Nanobody variants against a Capnocytophaga DUF4286 protein

The target is a DUF4286 domain-containing protein from Capnocytophaga.

Target sequence: MYIYNLTSVVSIEVQKQWLDWLKNEYALSIKNKGQIDEIRVFKILNLEKEHTYAIHHQTSSPQNLMSFIQEDIPKIQAECFRKFSDKVLMFGTELKEIEL

Starting nanobody, numbered sequentially along the chain rather than by an antibody scheme: QVQLQESGGGLVQAGGSLRLSCAASGYPVSRLFTAWYRQAPGKEREFVAAIYPNGLPFYADSVKGRFTISRDNAKNTVYLQMNSLKPEDTAVYYCAAYPLPGGRPFVYWGQGTQVTVSS

Folding the sequences together gives this model.
């Protein structure tokens, strides 16, 4: 199982609008392309300064993971900046599940 | 541990240029989210520019078109080229780097470098 984790540092002033965008537009748009099987969003428990979230994009296909990173991530980062400017910063890394 | 060392600040006339450097050690800059922030006297620290591990850059509106962020992986250094400088750009400039994603983010800060733009 592969995950692309997209860490998002979100300003309080846009947090509500950003979460609405994730719920109403982002998740459906990504899943409709068929490369990502599941999306999960987590809030990082560091509440006193910045609102930071982890967005997990899950796929079983390493080819789909690679296509997502190369084709979609730059578009996602650009769209997020267009909507939220410097109030949301997104960066990520690839993860492979290690079964225990 | 990531350690960051800024350099390249100084005094420059309005309309001039400076190039700031952020030399990183302890981790490859090609795997870091690296950003420049600045803080003018009596003001809050503000975002200037960032570069993602995939090379995609982003800029604050106040500097877009004048500043360029770049990275040299061989030197493990991130640069901020500042052109058409204005007195309003006077500030201490800080380099910041976020550790690997997948866990809680910690930010590492450099010590800052002073940029002074005279009219």
């Amino acid at each position: 199982m592969y995950i692309y984790n997209l860490t998002s540092v979100v300003s309080i002033e846009v947090q509500k609008q950003w979460l609405d965008w994730l719920k109403n537009e982002y998740a459906l748009s990504i899943k409709n392309k068929g490369q990502i099987d599941e999306i999960r969003v987590f809030k990082i428990l560091n509440l006193e300064k910045e609102h930071t979230y982890a967005i997990h994009h899950q796929t079983s296909s390493p080819q789909n993971l690679m296509s997502f990173i190369q084709e979609d991530i730059p578009k996602i980062q650009a769209e997020c900046f267009r909507k939220f400017s410097d109030k949301v910063l997104m960066f990520g890394t690839e993860l492979k599940e290690i079964e225990l | 541990q990531v350690q960051l060392q800024e350099s390249g600040g100084g005094l420059v006339q309005a309309g001039g240029s400076l190039r700031l450097s952020c030399a990183a050690s302890g981790y490859p800059v090609s795997r870091l989210f690296t950003a420049w922030y600045r803080q003018a006297p009596g003001k809050e620290r503000e975002f200037v520019a960032a570069i993602y591990p995939n090379g995609l850059p982003f800029y604050a509106d106040s500097v877009k078109g004048r500043f360029t962020i770049s990275r040299d992986n061989a030197k493990n250094t991130v640069y901020l080229q500042m052109n058409s400088l204005k007195p309003e750009d006077t500030a201490v400039y800080y380099c910041a780097a976020y550790p690997l994603p997948g866990g809680r983010p910690f930010v590492y800060w450099g010590q800052g470098t002073q940029v002074t733009v005279s009219s």

Every structure and every effect on binding here comes from a model's assessment of the interface, and none is measured.

The first candidate changes F to M at position 33 and Y to K at position 59 of the nanobody, and predicted affinity falls. In the starting design, which remains the template, F33 in CDR1 rests against target L89 and F91, while Y59 only grazes target F81. The model cannot place the variant reliably. Losing the ring at 33 may matter, but the substitutions are not tested separately.

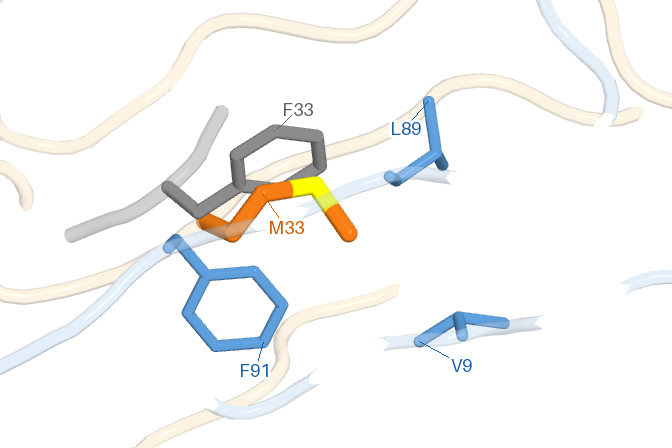
F to M at position 33, with the old side chain in gray, the new one in orange and target V9, L89 and F91 in blue. Dashes in these pictures mark polar contacts in a single prediction; only those that persist from model to model count as bonds in the text.

Combining N to S at position 54 with F to I at position 58 is predicted to impair binding. In the template's CDR2, N54 hydrogen bonds to target Q77, and F58 lies along target helix residues Q77, A78 and F81. Smaller side chains may fall short of that helix, though there is no dependable pose to check.

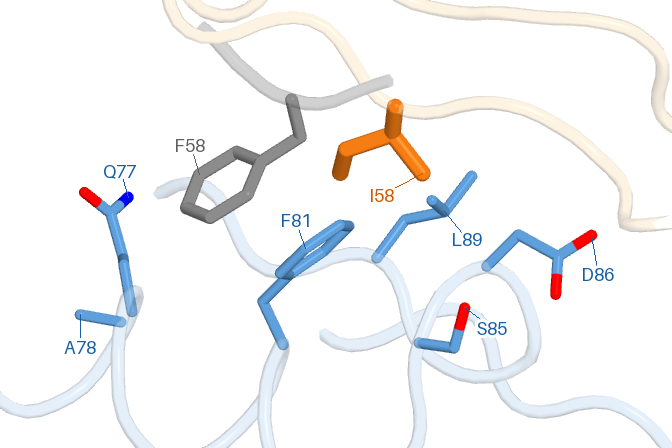
F to I at position 58, near target Q77, A78 and F81.

F to Y at position 106 is predicted to be tolerated, with no clear gain. Neither version of this CDR3 residue keeps a contact with the target, which probably explains why the added hydroxyl matters so little. The template keeps F106.

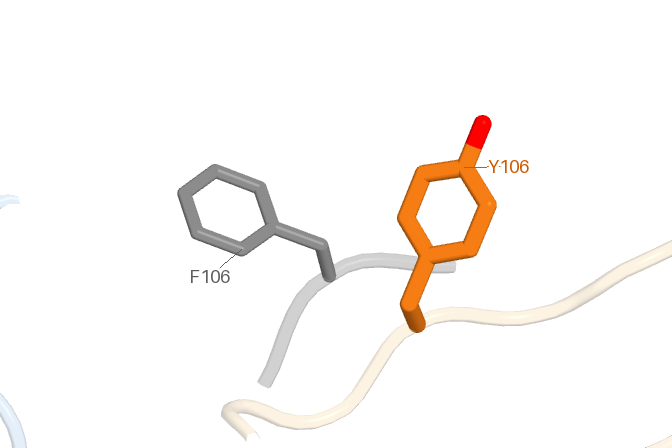
F to Y at position 106, with no target residue near enough to draw.

With N to D at position 54 and Y to M at position 98, the nanobody is less likely to bind, by the model. A negative charge replaces the amide that bonds to target Q77, and CDR3 loses a ring that meets target F91. Either could be costly, and the new contacts are uncertain.

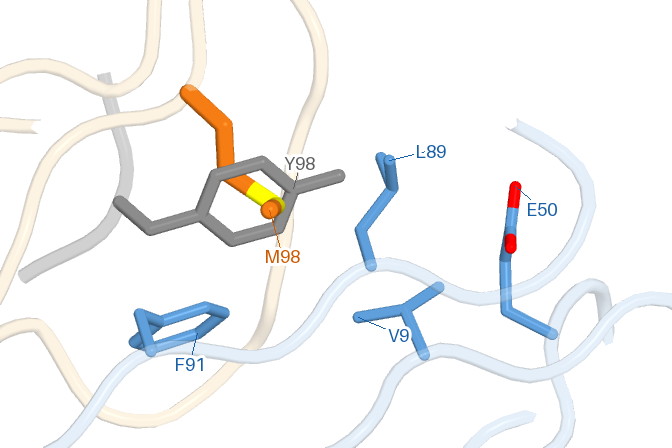
Y to M at position 98, beside target V9, E50, L89 and F91.

The next candidate, Y to S at position 52 plus N to W at position 54, is disfavored by the calculation. The template's Y52 touches target Q77, M90 and F91 and hydrogen bonds to the M90 backbone. Serine could leave a gap there while tryptophan crowds a small polar site, but no trustworthy structure emerges.

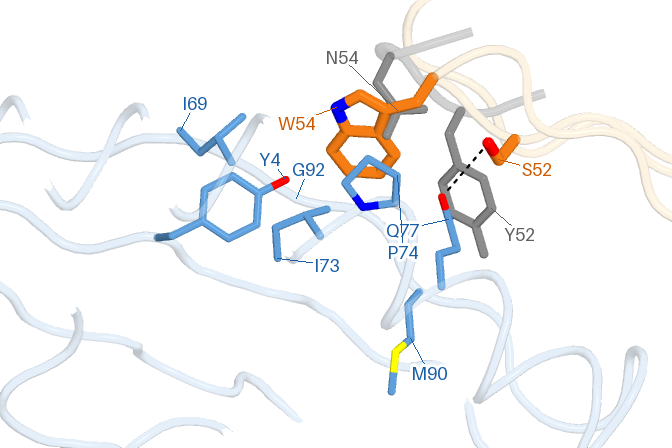
Y to S at position 52 and N to W at position 54, near target I73, P74, Q77 and M90.

Y to N at position 52 together with Y to F at position 59 is predicted to be damaging. The variant's placement is unresolved. Binder position 59 loses only a hydroxyl at the fringe of the interface, so the missing ring at 52 seems the likelier cause.

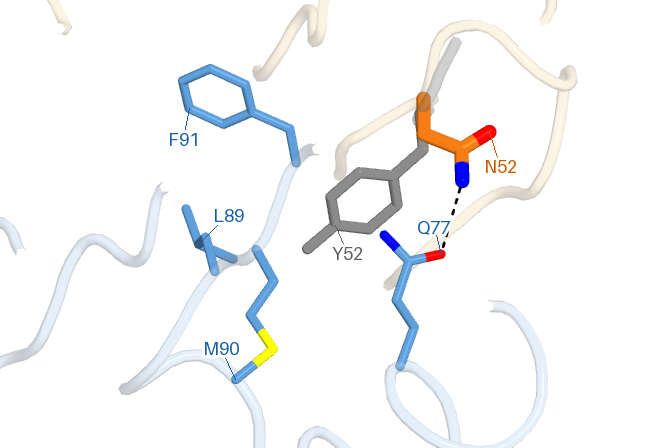
Y to N at position 52, with target Q77, L89, M90 and F91.

P to Q at position 105 leaves predicted affinity about level. The CDR3 proline sits against target I44 and T52, whereas glutamine finds no lasting partner. Meanwhile binder L100 comes to rest on target F91, perhaps offsetting the loss. The substitution is not kept.

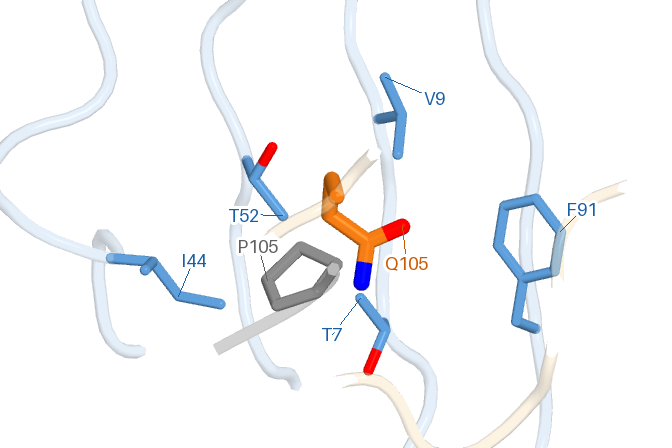
P to Q at position 105, among target T7, V9, I44, T52 and F91.

When Y to A at position 52 is paired with F to V at position 58, predicted affinity falls. These binder rings cover target Q77, A78, F81, M90 and F91 between them. The model settles on no clear pose, and small hydrophobic side chains may simply offer too little surface.

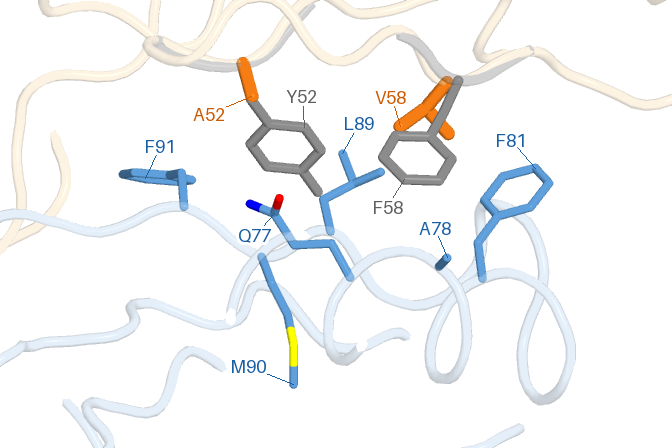
Y to A at position 52 and F to V at position 58, overlaid on the earlier design's pose by target Q77, F81, M90 and F91.

P to L at position 105 is predicted to improve binding. Leucine trades proline's contacts with target I44 and T52 for V9, E50 and F91, and binder L100 again reaches target F91. Since glutamine also brings in L100 without a benefit, the gain plausibly comes from leucine's own hydrophobic fit against the target's strands. This candidate becomes the template.

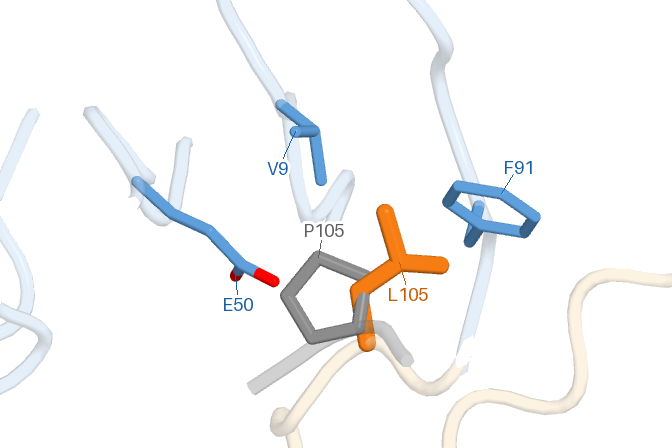
P to L at position 105, with the old binder overlaid on the new pose beside target V9, E50 and F91.

Adding F to I at position 33 and P to L at position 99 makes predicted affinity rise sharply. Binder I33 retains the contacts with target L89 and F91, and L99 brushes F91 where proline had no lasting contact. Elsewhere, binder L100 gains target V9 and binder L105 gains target L89, while binder Y52 loses target Q77 and its hydrogen bond to the M90 backbone. A more compact residue at 33, a loop freed from proline's constraint, or both may let CDR3 settle onto the hydrophobic strands. Both substitutions enter the template.

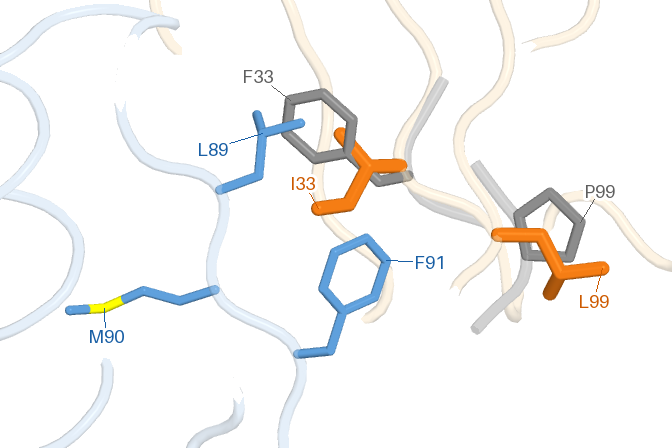
F to I at position 33 and P to L at position 99, with target L89, M90 and F91.

Y to D at position 98 is predicted to be severely damaging. In the current template, Y98 leans on target L89. Aspartate is short and costly to strip of water, so it probably suits this greasy surface poorly, and the model finds no convincing way to seat the variant.

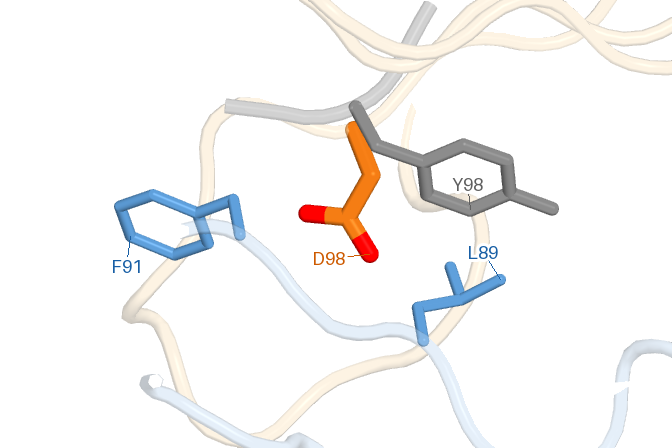
Y to D at position 98, next to target L89 and F91.

N to R at position 54 is strongly disfavored by the calculation. The hydrogen bond to target Q77 gives way to a salt bridge with target E94, and binder Y52 regains contact with Q77. These contacts alone do not explain so large a drop, though they suggest that a long, charged side chain cannot stand in for the compact amide.

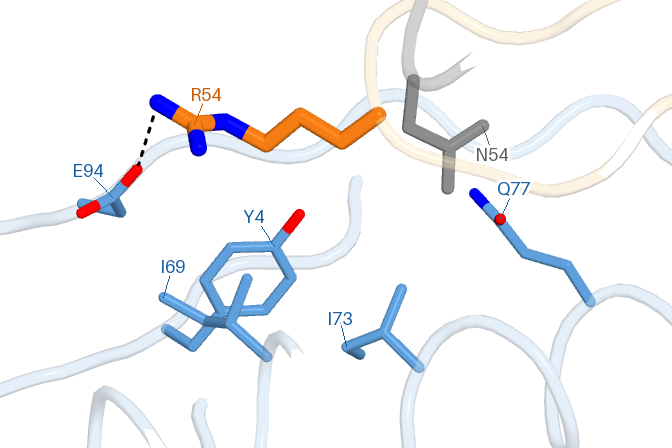
N to R at position 54, with target Y4, I69, I73, Q77 and E94.

A candidate carrying Y to R at position 52 and F to L at position 58 is far less likely to bind, by the model. It gives up the rings that meet target M90 and the helix at Q77, A78 and F81. Its own contacts cannot be assigned, but the result again suggests that CDR2 benefits from aromatic surface.

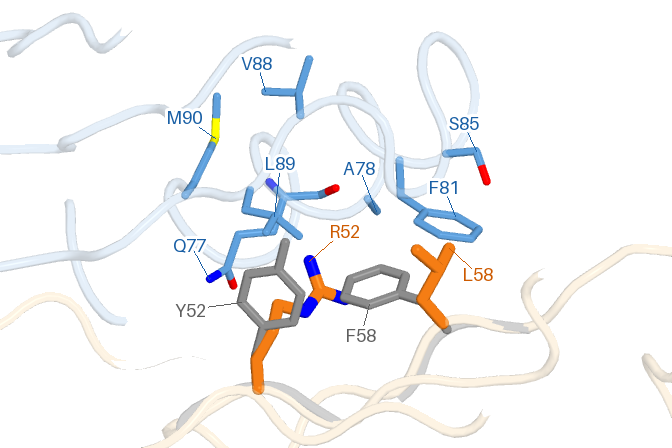
Y to R at position 52 and F to L at position 58, overlaid on the earlier design's pose by target Q77, A78, F81 and M90.

P to L at position 101 is predicted to be advantageous. Neither the template's proline nor the new leucine holds a contact with the target, so the effect is probably indirect. The backbone of binder L105 gains a hydrogen bond to target E50, while binder L100 lets go of target V9, consistent with a shift in CDR3. The template takes up L101.

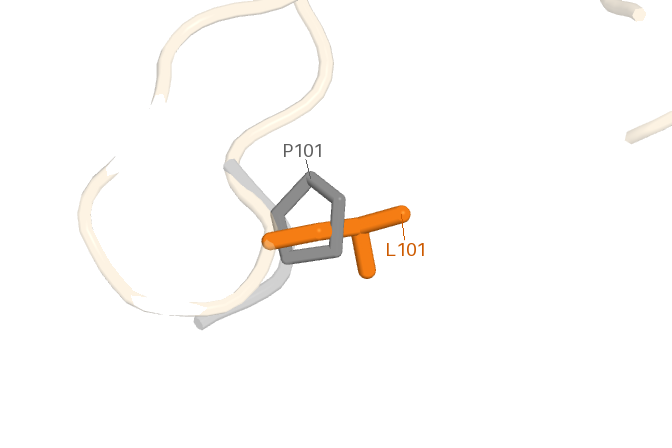
P to L at position 101, with no target residue within drawing range.

With L to W at position 56, predicted affinity falls. This CDR2 leucine touches target P74 and Q77, but tryptophan keeps only P74, although binder Y52 picks up Q77. The broad, rigid ring may fit the helix less snugly, and L56 stays.

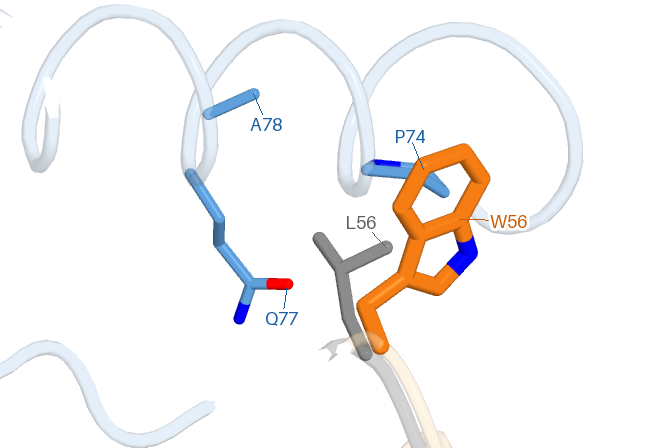
L to W at position 56, beside target P74, Q77 and A78.

L to D at position 56 combined with Y to K at position 98 is predicted to impair binding. Binder D56 merely skims target P74, and K98 exchanges tyrosine's packing against target L89 for glancing contacts with D86, L89 and F91. Binder N54 also loses its hydrogen bond to target Q77. Charge seems a poor replacement for nonpolar packing, though the cost cannot be assigned to one site.

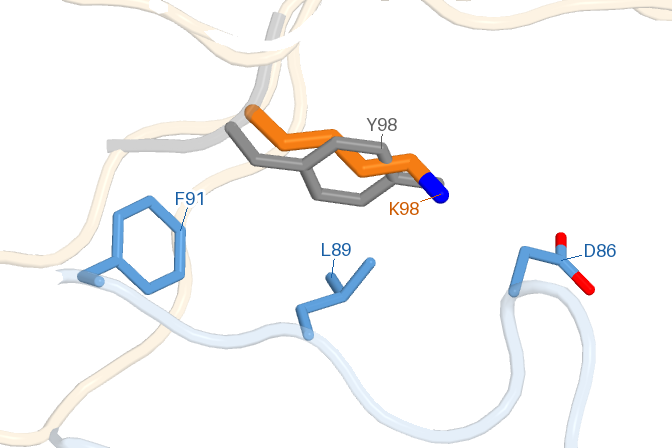
Y to K at position 98, near target D86, L89 and F91.

The best design overall carries F to I at position 33 and P to L at positions 99, 101 and 105. The calculation favors it greatly over the start, and its interface is modelled with confidence.

Final sequence: QVQLQESGGGLVQAGGSLRLSCAASGYPVSRLITAWYRQAPGKEREFVAAIYPNGLPFYADSVKGRFTISRDNAKNTVYLQMNSLKPEDTAVYYCAAYLLLGGRLFVYWGQGTQVTVSS

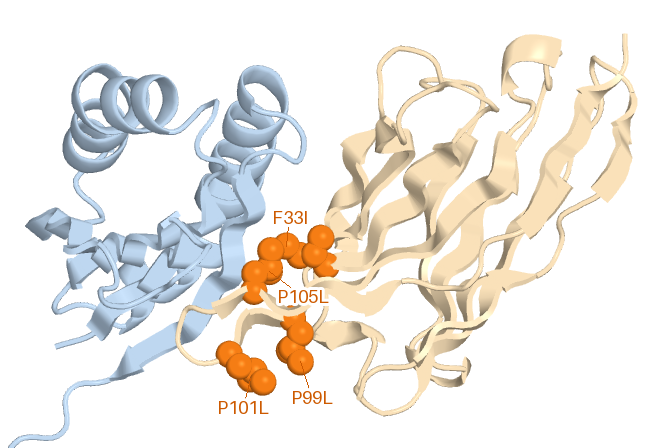
The whole final complex, with the target in pale blue, the binder in pale orange and side chains that differ from the start as orange spheres.

The predictions favor a binder that covers the target's strands with hydrophobic side chains. Binder I33, Y98, L100 and L105 share the patch formed by target T7, V9, L89 and F91, while the backbones of binder G103 and L105 hydrogen bond to target T52 and E50, respectively. Leucine is preferred to proline at binder positions 105 and 101, the latter probably for loop shape, while I33 and L99 are supported only as a pair.

Along the target helix, the model favors an aromatic F58, a medium-sized aliphatic L56 and a small, neutral N54 that bonds to target Q77, with binder Y52 against nearby target M90. The binder's framework residues Y37 and F47, never varied here, meet target D86. The changes to avoid, by these predictions, are charge at binder positions 54 and 98 (and possibly 56), tryptophan at 56, and loss of the rings at 52 and 58, though those rings are only ever replaced alongside another substitution.